Side-chain swaps in an antibody Fv against a stress-response A/B barrel protein

The binder covered a helical surface, and the adjoining loop and strand, near the C-terminus of a stress-response A/B barrel domain-containing protein from Serpula lacrymans var. lacrymans. All structures and effects on binding described here were computed, and none was measured.

Target sequence: MTIHHIVLYKLLPEATEENLESIKNEVRLLGVKIPQIKEVKVGHSIFNPLGQGFDDGVIFVFDNEDDLNAYRVHEAHISYQQFSGPYLKDKLIFDIEVDD

Starting antibody: VH: DVQLQESGPSLVKPSQTLSLTCSVTGDSITSGYWSWIRKFPGNRLEYMGYVNHNGFTLYNPSLKSRISITRDTSKNQYYLDLNSVTTEDTATYYCANIARGYWGQGTLVTVSA VL: DIVLTQSPATLSVTPGNSVSLSCRASQSVDADLHWYQQKSHESPRLLIKYAKALDSGIPSRFSGSGSGTDFTLSINSVETEDFGMYFCQQDFLGLPTFGGGTKLEIK

Predicted structure:
């Protein structure tokens, strides 16, 4: 059983391609900086007519909820939010337990 | 132990530049996000902006082009410059690294003629 | 910007009694809501991270609850050293924003 922390973003129109690439790179670095993260997948929306306008998404995999909670309060995660937050119009968090 | 200490003038005249220094001991400003936050009379807090380890800055849009946050890593200090101040800029100014839970003790800056 | 509205503005309590302080966000901040204490002539002190996690060294009489838009800081059996200002802060979207604070004072 693992926890999949799913984060969907709506981007502000003023976010540039350089800003978005930097955000993707910082998200990938969270997987290096935070040992509780088992896997990080970051991507851009493909054809999603029912996607409600979300542009990008991230999936983080954790072994359990305690590891997710350690990530939440980790300095690297909080710093990432300061870096990325000004480029985001909206964010949706959806956490699921996966039998694997 | 980590300490952040604000220094600078306590009184600034309108239209001048408010300049403050944050001296950091016990940790290096070459990593992390180093910010300025102010508390107005009436206890409203406003996040002003940060400078990070790469020298990247991000500022509150409400301050527009009036704000500049810079650093000197050799002195382990970072700075606030706020241009063209008015009496509405009277506040207690804090340097902080909120991700690490660090706050200075604050310095009251009064803007008056 | 996400607006955090704290209530009440002032809360008077006799030591030994319990209190709850409210923080309401103008839109969901998930659980990215933090609580600070600021006593007179002191720097802000982080109490609660991520809605519910006590920071290191914070007494267990403090607790946090809530998610989304409605958050509560509870102090069970208030002690004399607990009087002061309490404010919430979000870092979910945009730059960090803060609530207007609740002053906890002796009744």
């Amino acid at each position: 059983m693992t926890i999949h922390h799913i984060v969907l973003y709506k981007l502000l129109p003023e976010a540039t391609e350089e800003n978005l690439e930097s955000i993707k790179n910082e998200v990938r670095l969270l997987g290096v900086k935070i040992p509780q993260i088992k896997e990080v997948k970051v991507g851009h929306s493909i054809f999603n007519p029912l996607g409600q306008g979300f542009d990008d998404g991230v999936i983080f995999v954790f072994d359990n909820e305690d590891d997710l909670n350690a990530y939440r309060v980790h300095e690297a995660h909080i710093s990432y939010q300061q870096f990325s937050g000004p480029y985001l119009k909206d964010k949706l968090i959806f956490d699921i337990e996966v039998d694997d | 132990d980590v300490q952040l200490q604000e220094s600078g003038p306590s009184l600034v005249k309108p239209s001048q530049t408010l300049s403050l220094t944050c001296s950091v001991t016990g940790d290096s400003i070459t990593s992390g996000y180093w910010s300025w936050i102010r508390k107005f009379p009436g206890n409203r807090l406003e996040y002003m902006g940060y400078v990070n380890h790469n020298g990247f800055t991000l500022y509150n849009p409400s301050l527009k082009s009036r704000i500049s946050i810079t650093r000197d890593t050799s002195k382990n200090q970072y700075y606030l410059d706020l241009n063209s101040v008015t009496t509405e800029d009277t506040a207690t100014y804090y340097c902080a690294n909120i991700a690490r839970g660090y706050w200075g003790q604050g310095t009251l800056v009064t803007v008056s003629a | 910007d996400i607006v955090l509205t704290q209530s009440p503005a002032t809360l008077s309590v006799t030591p030994g009694n319990s209190v709850s302080l409210s923080c309401r966000a103008s839109q969901s901040v998930d659980a990215d809501l933090h609580w600070y204490q600021q006593k007179s002539h002191e720097s802000p002190r982080l109490l609660i991270k991520y809605a519910k996690a006590l920071d290191s060294g914070i007494p267990s009489r403090f607790s946090g609850s809530g998610s989304g838009t409605d958050f509560t800081l509870s102090i069970n059996s208030v002690e004399t050293e607990d009087f002061g200002m309490y404010f919430c802060q979000q870092d979910f979207l945009g730059l960090p924003t803060f609530g207007g604070g609740t002053k906890l004072e002796i009744k």

The prefixes H: and L: mark the antibody's heavy and light chains, and unprefixed residues belong to the target. Numbering is sequential along each chain and follows no antibody scheme. Each mutant was made from, and compared with, the running best, initially the starting antibody.

(1) H:Phe56Val + L:Leu93Val improved predicted binding and became the running best. In CDR-H2, H:Val56 gave up the ring's contact with Phe83. In CDR-L3, L:Val93 kept leucine's packing against Leu88, Asp90 and Lys91 and added Lys89. Valine favors an extended backbone, which may suit a position beside a target strand, but neither swap could be credited separately. The L:Asp91 backbone gained a hydrogen bond to Gln81, while H:Tyr47 and H:Ile98 lost hold of Gln82.

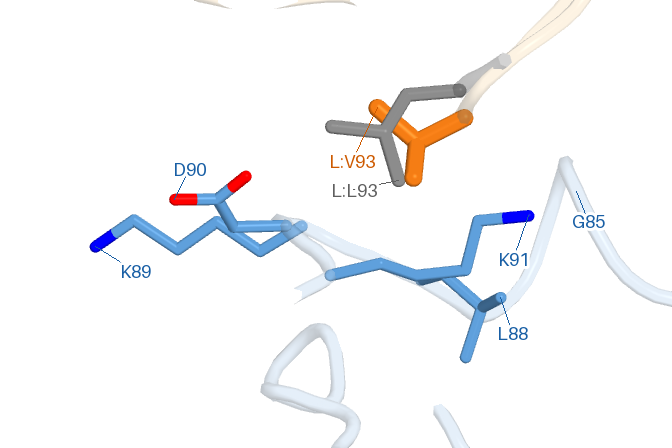
L:Leu93Val beside Gly85 and Leu88 to Lys91, with the old side chain in gray, the new one in orange and target residues in blue. Dashes in these pictures mark polar contacts in a single prediction; some don't hold up in repeat predictions, and the text doesn't count them.

(2) L:Phe92Met + L:Leu95Ile ranked far lower. L:Met92 preserved the backbone hydrogen bond and packing with Lys91 but lost Ile93, and L:Ile95 lost leucine's faint contact with Pro86. The bond from L:Asp91 to Gln81 also disappeared. Both swaps were nonpolar, which suggested that shape mattered in CDR-L3.

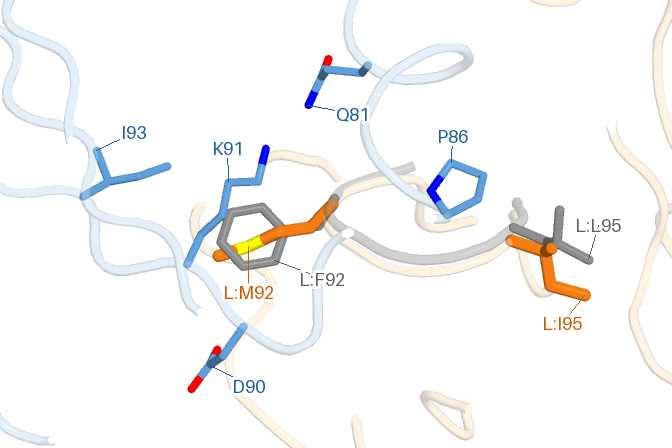
L:Phe92Met + L:Leu95Ile, shown with Gln81, Pro86, Asp90, Lys91 and Ile93.

(3) With H:Tyr33His + L:Asp30Thr, computed binding went down sharply. In CDR-H1, tyrosine had lain across Ser79, Gln82 and Phe83, whereas the smaller, more polar histidine met only Phe83. In CDR-L1, L:Thr30 merely grazed Ile93, and L:Phe92 lost that residue too. Thinner packing at either site could have been responsible.

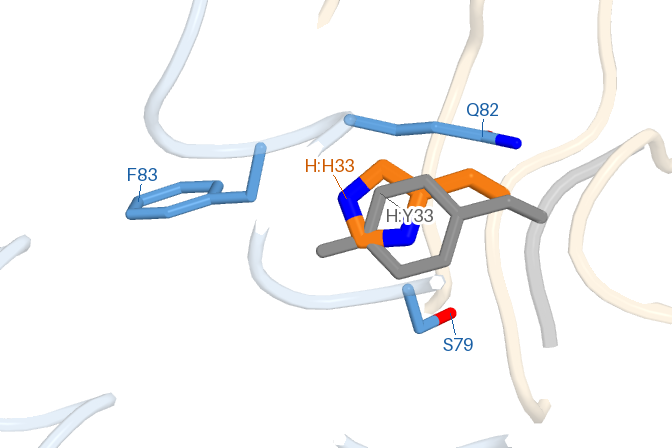
H:Tyr33His next to Ser79, Gln82 and Phe83.

(4) L:Gly94Arg came out behind in the prediction. Arginine retained glycine's main-chain hydrogen bond to Gly85, added one to Leu88 and also bonded to the backbone of Lys89. These gains did not explain the result. Glycine may permit a CDR-L3 conformation that is costly for other residues.

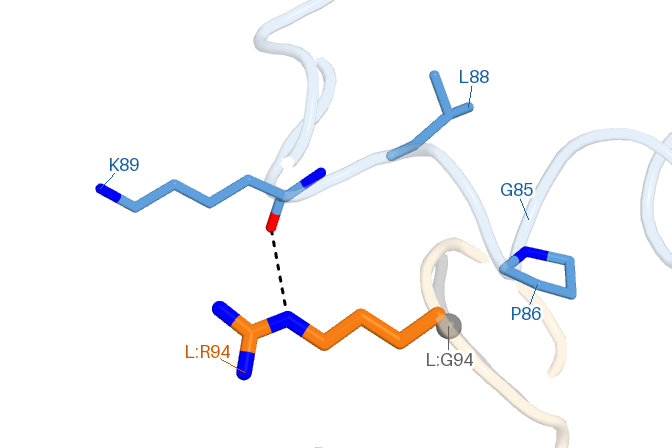
L:Gly94Arg with Gly85, Pro86, Leu88 and Lys89.

(5) H:Tyr50Trp + H:Ala99Gln was predicted to be very harmful. Tyrosine had packed against Gln82, but tryptophan only brushed Gln82, Phe83 and Pro86. In CDR-H3, H:Gln99 kept alanine's contact with Ile78 and added Gln82. Packing was lost between H:Arg100 and Glu75, L:Lys49 and Val73, and L:Tyr50 and Arg72, as though the added bulk had shifted the antibody off that end of the site.

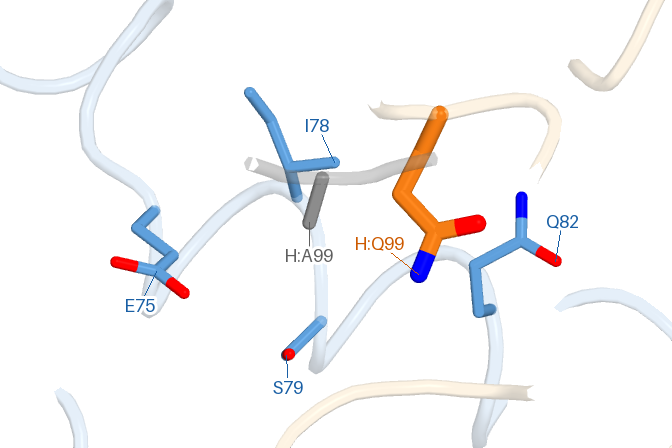
H:Ala99Gln among Glu75, Ile78, Ser79 and Gln82.

(6) L:Phe92Ile reduced predicted binding. Like methionine in mutant 2, isoleucine held on to Lys91 but no longer reached Ile93. Because this swap was made alone, it showed a preference for phenylalanine, perhaps because a broad ring covers the strand better.

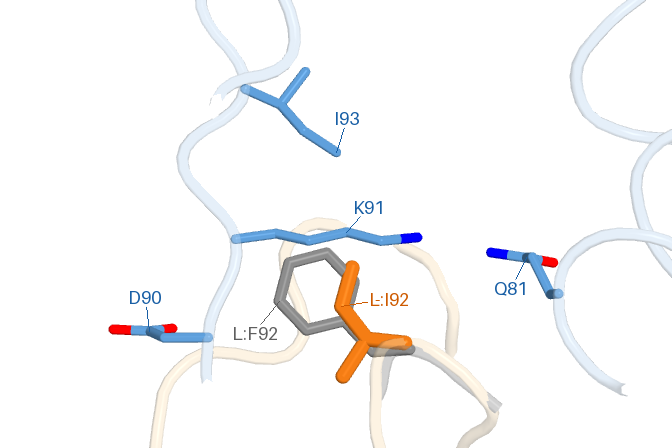
L:Phe92Ile with Gln81, Asp90, Lys91 and Ile93.

(7) H:Arg100Asn + L:Asp32Glu left predicted binding essentially unchanged and was not kept. H:Asn100 still packed against Glu75 but could not form arginine's salt bridge. In CDR-L1, aspartate had scarcely reached Gln81 and Lys91, whereas the longer glutamate made a hydrogen bond to the former and a salt bridge to the latter. Gain and loss may have cancelled.

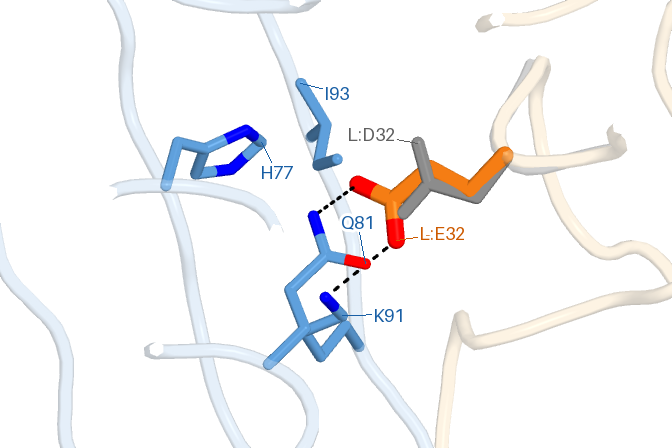
L:Asp32Glu near His77, Gln81, Lys91 and Ile93.

(8) L:Val93Asp ranked far lower. The complex could not be modelled with confidence, so the new contacts were unknown. Valine had rested against Leu88 through Lys91, and a carboxylate there would plausibly be both partly buried and repelled by Asp90.

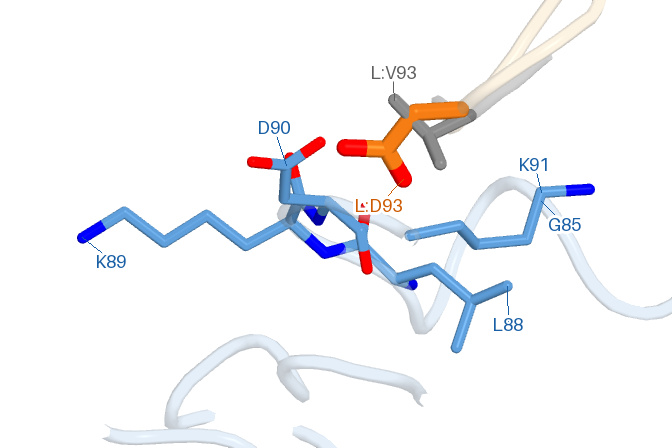
L:Val93Asp laid onto the earlier design's pose, with Gly85 and Leu88 to Lys91.

(9) Computed binding went up with L:Tyr50Glu, which became the running best. This CDR-L2 glutamate kept tyrosine's packing against Arg72 and Val73, although the hydrogen bond to Arg72 was lost. A negative charge near that arginine may have helped, but no salt bridge was seen. H:Tyr47 and H:Ile98 regained Gln82 and H:Ala99 reached Ser79, while L:Asp91 lost its backbone bond to Gln81.

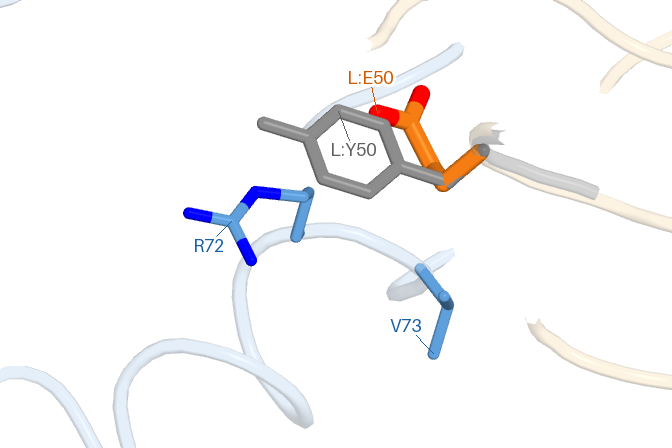
L:Tyr50Glu beside Arg72 and Val73.

(10) L:Asp32Asn was predicted to be harmful. Both side chains hydrogen-bonded to Gln81, so the main chemical difference was the missing charge. Together with mutant 7, this suggested that an acid suits the position, possibly because Lys91 lies nearby. Other contacts were rearranged, with L:Gln27 losing its bond to Asp90 and L:Asp91 its packing against Gln81.

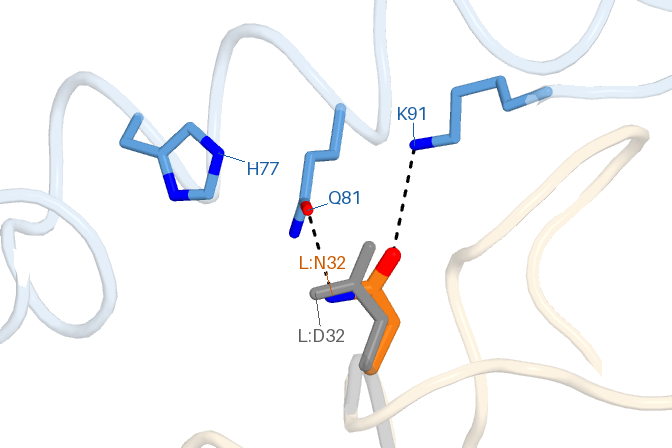
L:Asp32Asn with His77, Gln81 and Lys91.

(11) H:Tyr50Asn ranked lower. The short amide made only glancing contact with Gln82, where the ring had packed, and the H:Tyr47 hydrogen bond to Gln82 vanished. New polar contacts elsewhere, including a salt bridge from L:Asp32 to Lys91, did not compensate. Tryptophan had also packed poorly here in mutant 5, so tyrosine seemed to be about the size that fitted.

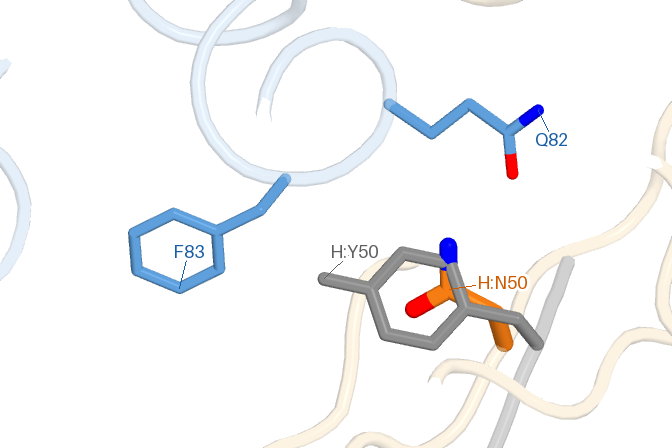
H:Tyr50Asn next to Gln82 and Phe83.

(12) H:Tyr33Ile + L:Asp91Leu was predicted to be harmless, but offered no gain and was not carried forward. Unlike histidine in mutant 3, H:Ile33 maintained packing against Ser79, Gln82 and Phe83, hinting that nonpolar coverage mattered more than an aromatic ring. In CDR-L3, L:Leu91 packed against Gln82, whereas aspartate had met Gln81.

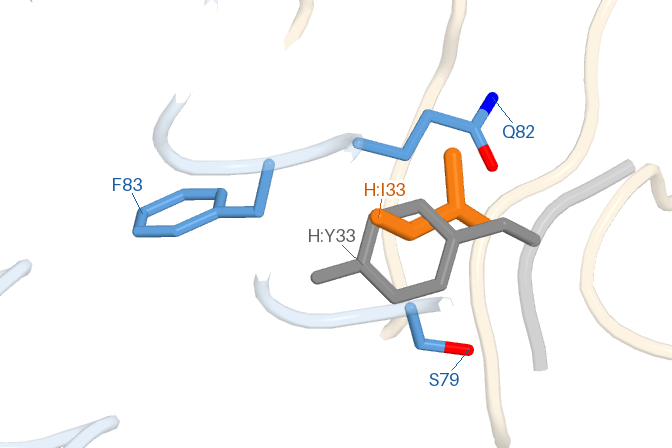
H:Tyr33Ile against Ser79, Gln82 and Phe83.

(13) Predicted binding was greatly reduced by H:Ile98His. This CDR-H3 histidine packed against Gln82, as isoleucine had, and added a hydrogen bond to it. However, H:Tyr47 lost its own bond to Gln82, and the light chain lost contacts with Gln81 and Asp90. A polar ring may have been costly to bury here, or may have disturbed the arrangement around Gln82.

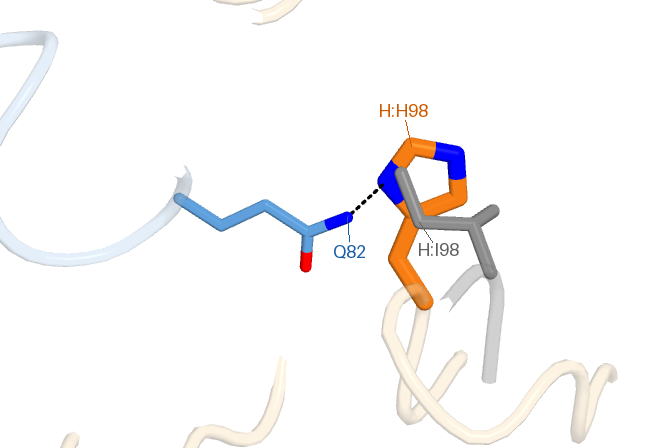
H:Ile98His beside Gln82.

(14) H:Leu58Gln + L:Ala31Leu came out ahead in the prediction and became the running best. In CDR-H2, H:Gln58 preserved leucine's packing against Pro86, and its amide added a hydrogen bond to Tyr87. In CDR-L1, L:Leu31 reached Arg72, where alanine had made no lasting contact with the target. Each swap extended the interface without a lost contact, and either or both could have supplied the gain.

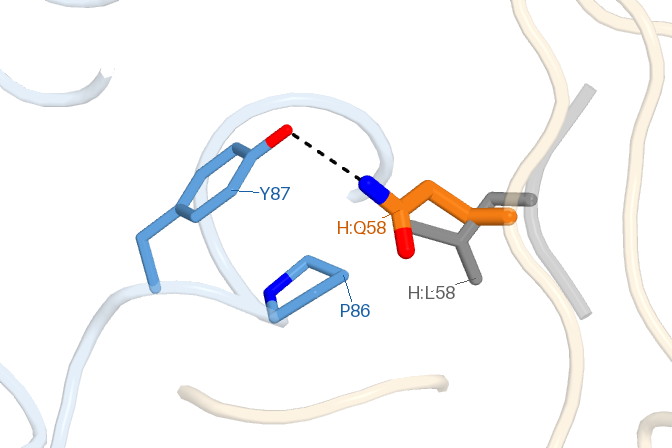
H:Leu58Gln with Pro86 and Tyr87.

(15) L:Glu50Tyr + L:Val93Leu, which restored two starting residues, ranked far lower. L:Tyr50 recovered its hydrogen bond to Arg72 but lost Val73, and packing disappeared between L:Leu31 and Arg72 and between H:Ala99 and Ser79. L:Leu93 touched the same residues as valine, so the contacts gave no reason to blame it. The result agreed with the preference for glutamate in mutant 9, without excluding a cost from leucine.

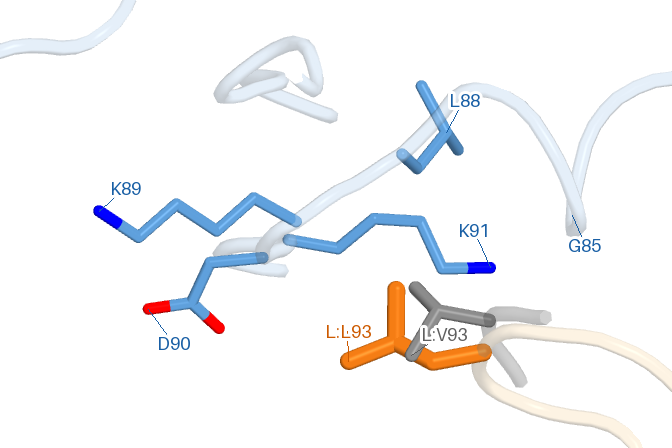
L:Val93Leu alongside Gly85 and Leu88 to Lys91.

(16) Computed binding went down steeply with H:Gln58Phe + L:Glu50Tyr. H:Phe58 still lay against Pro86 but could not hydrogen-bond to Tyr87. L:Tyr50 kept Arg72 and Val73 and added packing against Ile78 and a bond to Gln81, yet H:Tyr47 and H:Ile98 lost Gln82. The tyrosine's wider reach did not rescue the design, although the two swaps could not be separated.

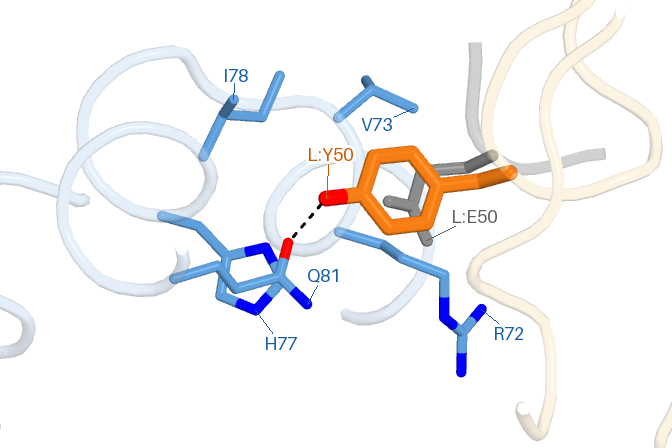
L:Glu50Tyr with Arg72, Val73, His77, Ile78 and Gln81.

(17) H:Ile98Arg + L:Phe92Tyr came out far behind in the prediction. L:Tyr92 kept phenylalanine's contacts with Lys91, added a bond to its backbone and reached Ile93. H:Arg98 still packed against Gln82, but the H:Tyr47 bond to that residue was lost, as with histidine in mutant 13. The parallel pointed to the arginine as a likely cause, while the effect of the tyrosine remained unresolved.

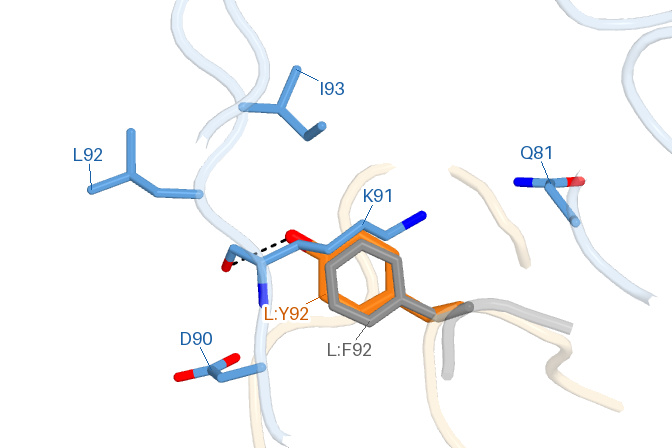
L:Phe92Tyr with Gln81 and Asp90 to Ile93.

The best design overall was mutant 14, which carried H:Phe56Val + H:Leu58Gln + L:Ala31Leu + L:Tyr50Glu + L:Leu93Val. It ranked far higher than the starting antibody, and its interface was predicted with confidence.

Final antibody: VH: DVQLQESGPSLVKPSQTLSLTCSVTGDSITSGYWSWIRKFPGNRLEYMGYVNHNGVTQYNPSLKSRISITRDTSKNQYYLDLNSVTTEDTATYYCANIARGYWGQGTLVTVSA VL: DIVLTQSPATLSVTPGNSVSLSCRASQSVDLDLHWYQQKSHESPRLLIKEAKALDSGIPSRFSGSGSGTDFTLSINSVETEDFGMYFCQQDFVGLPTFGGGTKLEIK

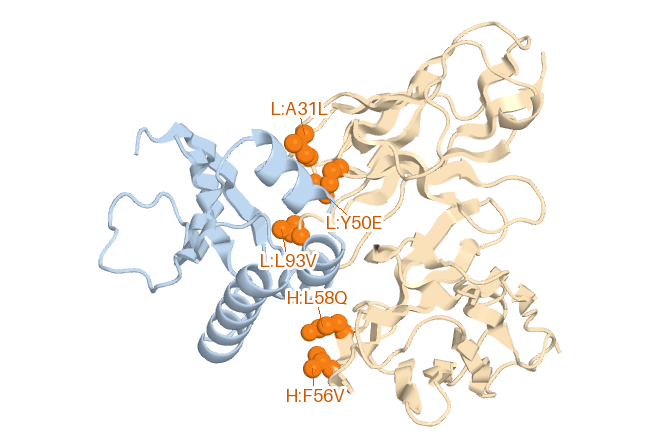
The whole final complex, with the target in pale blue, the binder in pale orange and side chains that differ from the start as orange spheres.

On the helical surface, the predictions favored enclosing Gln82 with nonpolar H:Ile98, the ring of H:Tyr50 and a hydrogen bond from H:Tyr47. Tyrosine, or apparently isoleucine, at H:33 covered Ser79, Gln82 and Phe83, while H:Ala99 fitted against Ile78 and Ser79 and H:Arg100 paired with Glu75. Acids were preferred at L:50, near Arg72, and at L:32, near Gln81 and Lys91. Along the loop and strand, the predictions favored phenylalanine at L:92, a nonpolar residue such as valine at L:93 and glycine at L:94, with main-chain bonds to Lys91 and Gly85. Glutamine at H:58 for Pro86 and Tyr87 and leucine at L:31 for Arg72 were supported only as a pair. The predictions disfavored aspartate at L:93, polar or charged residues at H:98, a small amide at H:50 and a return to tyrosine at L:50. Extra hydrogen bonds alone were a poor guide to predicted binding.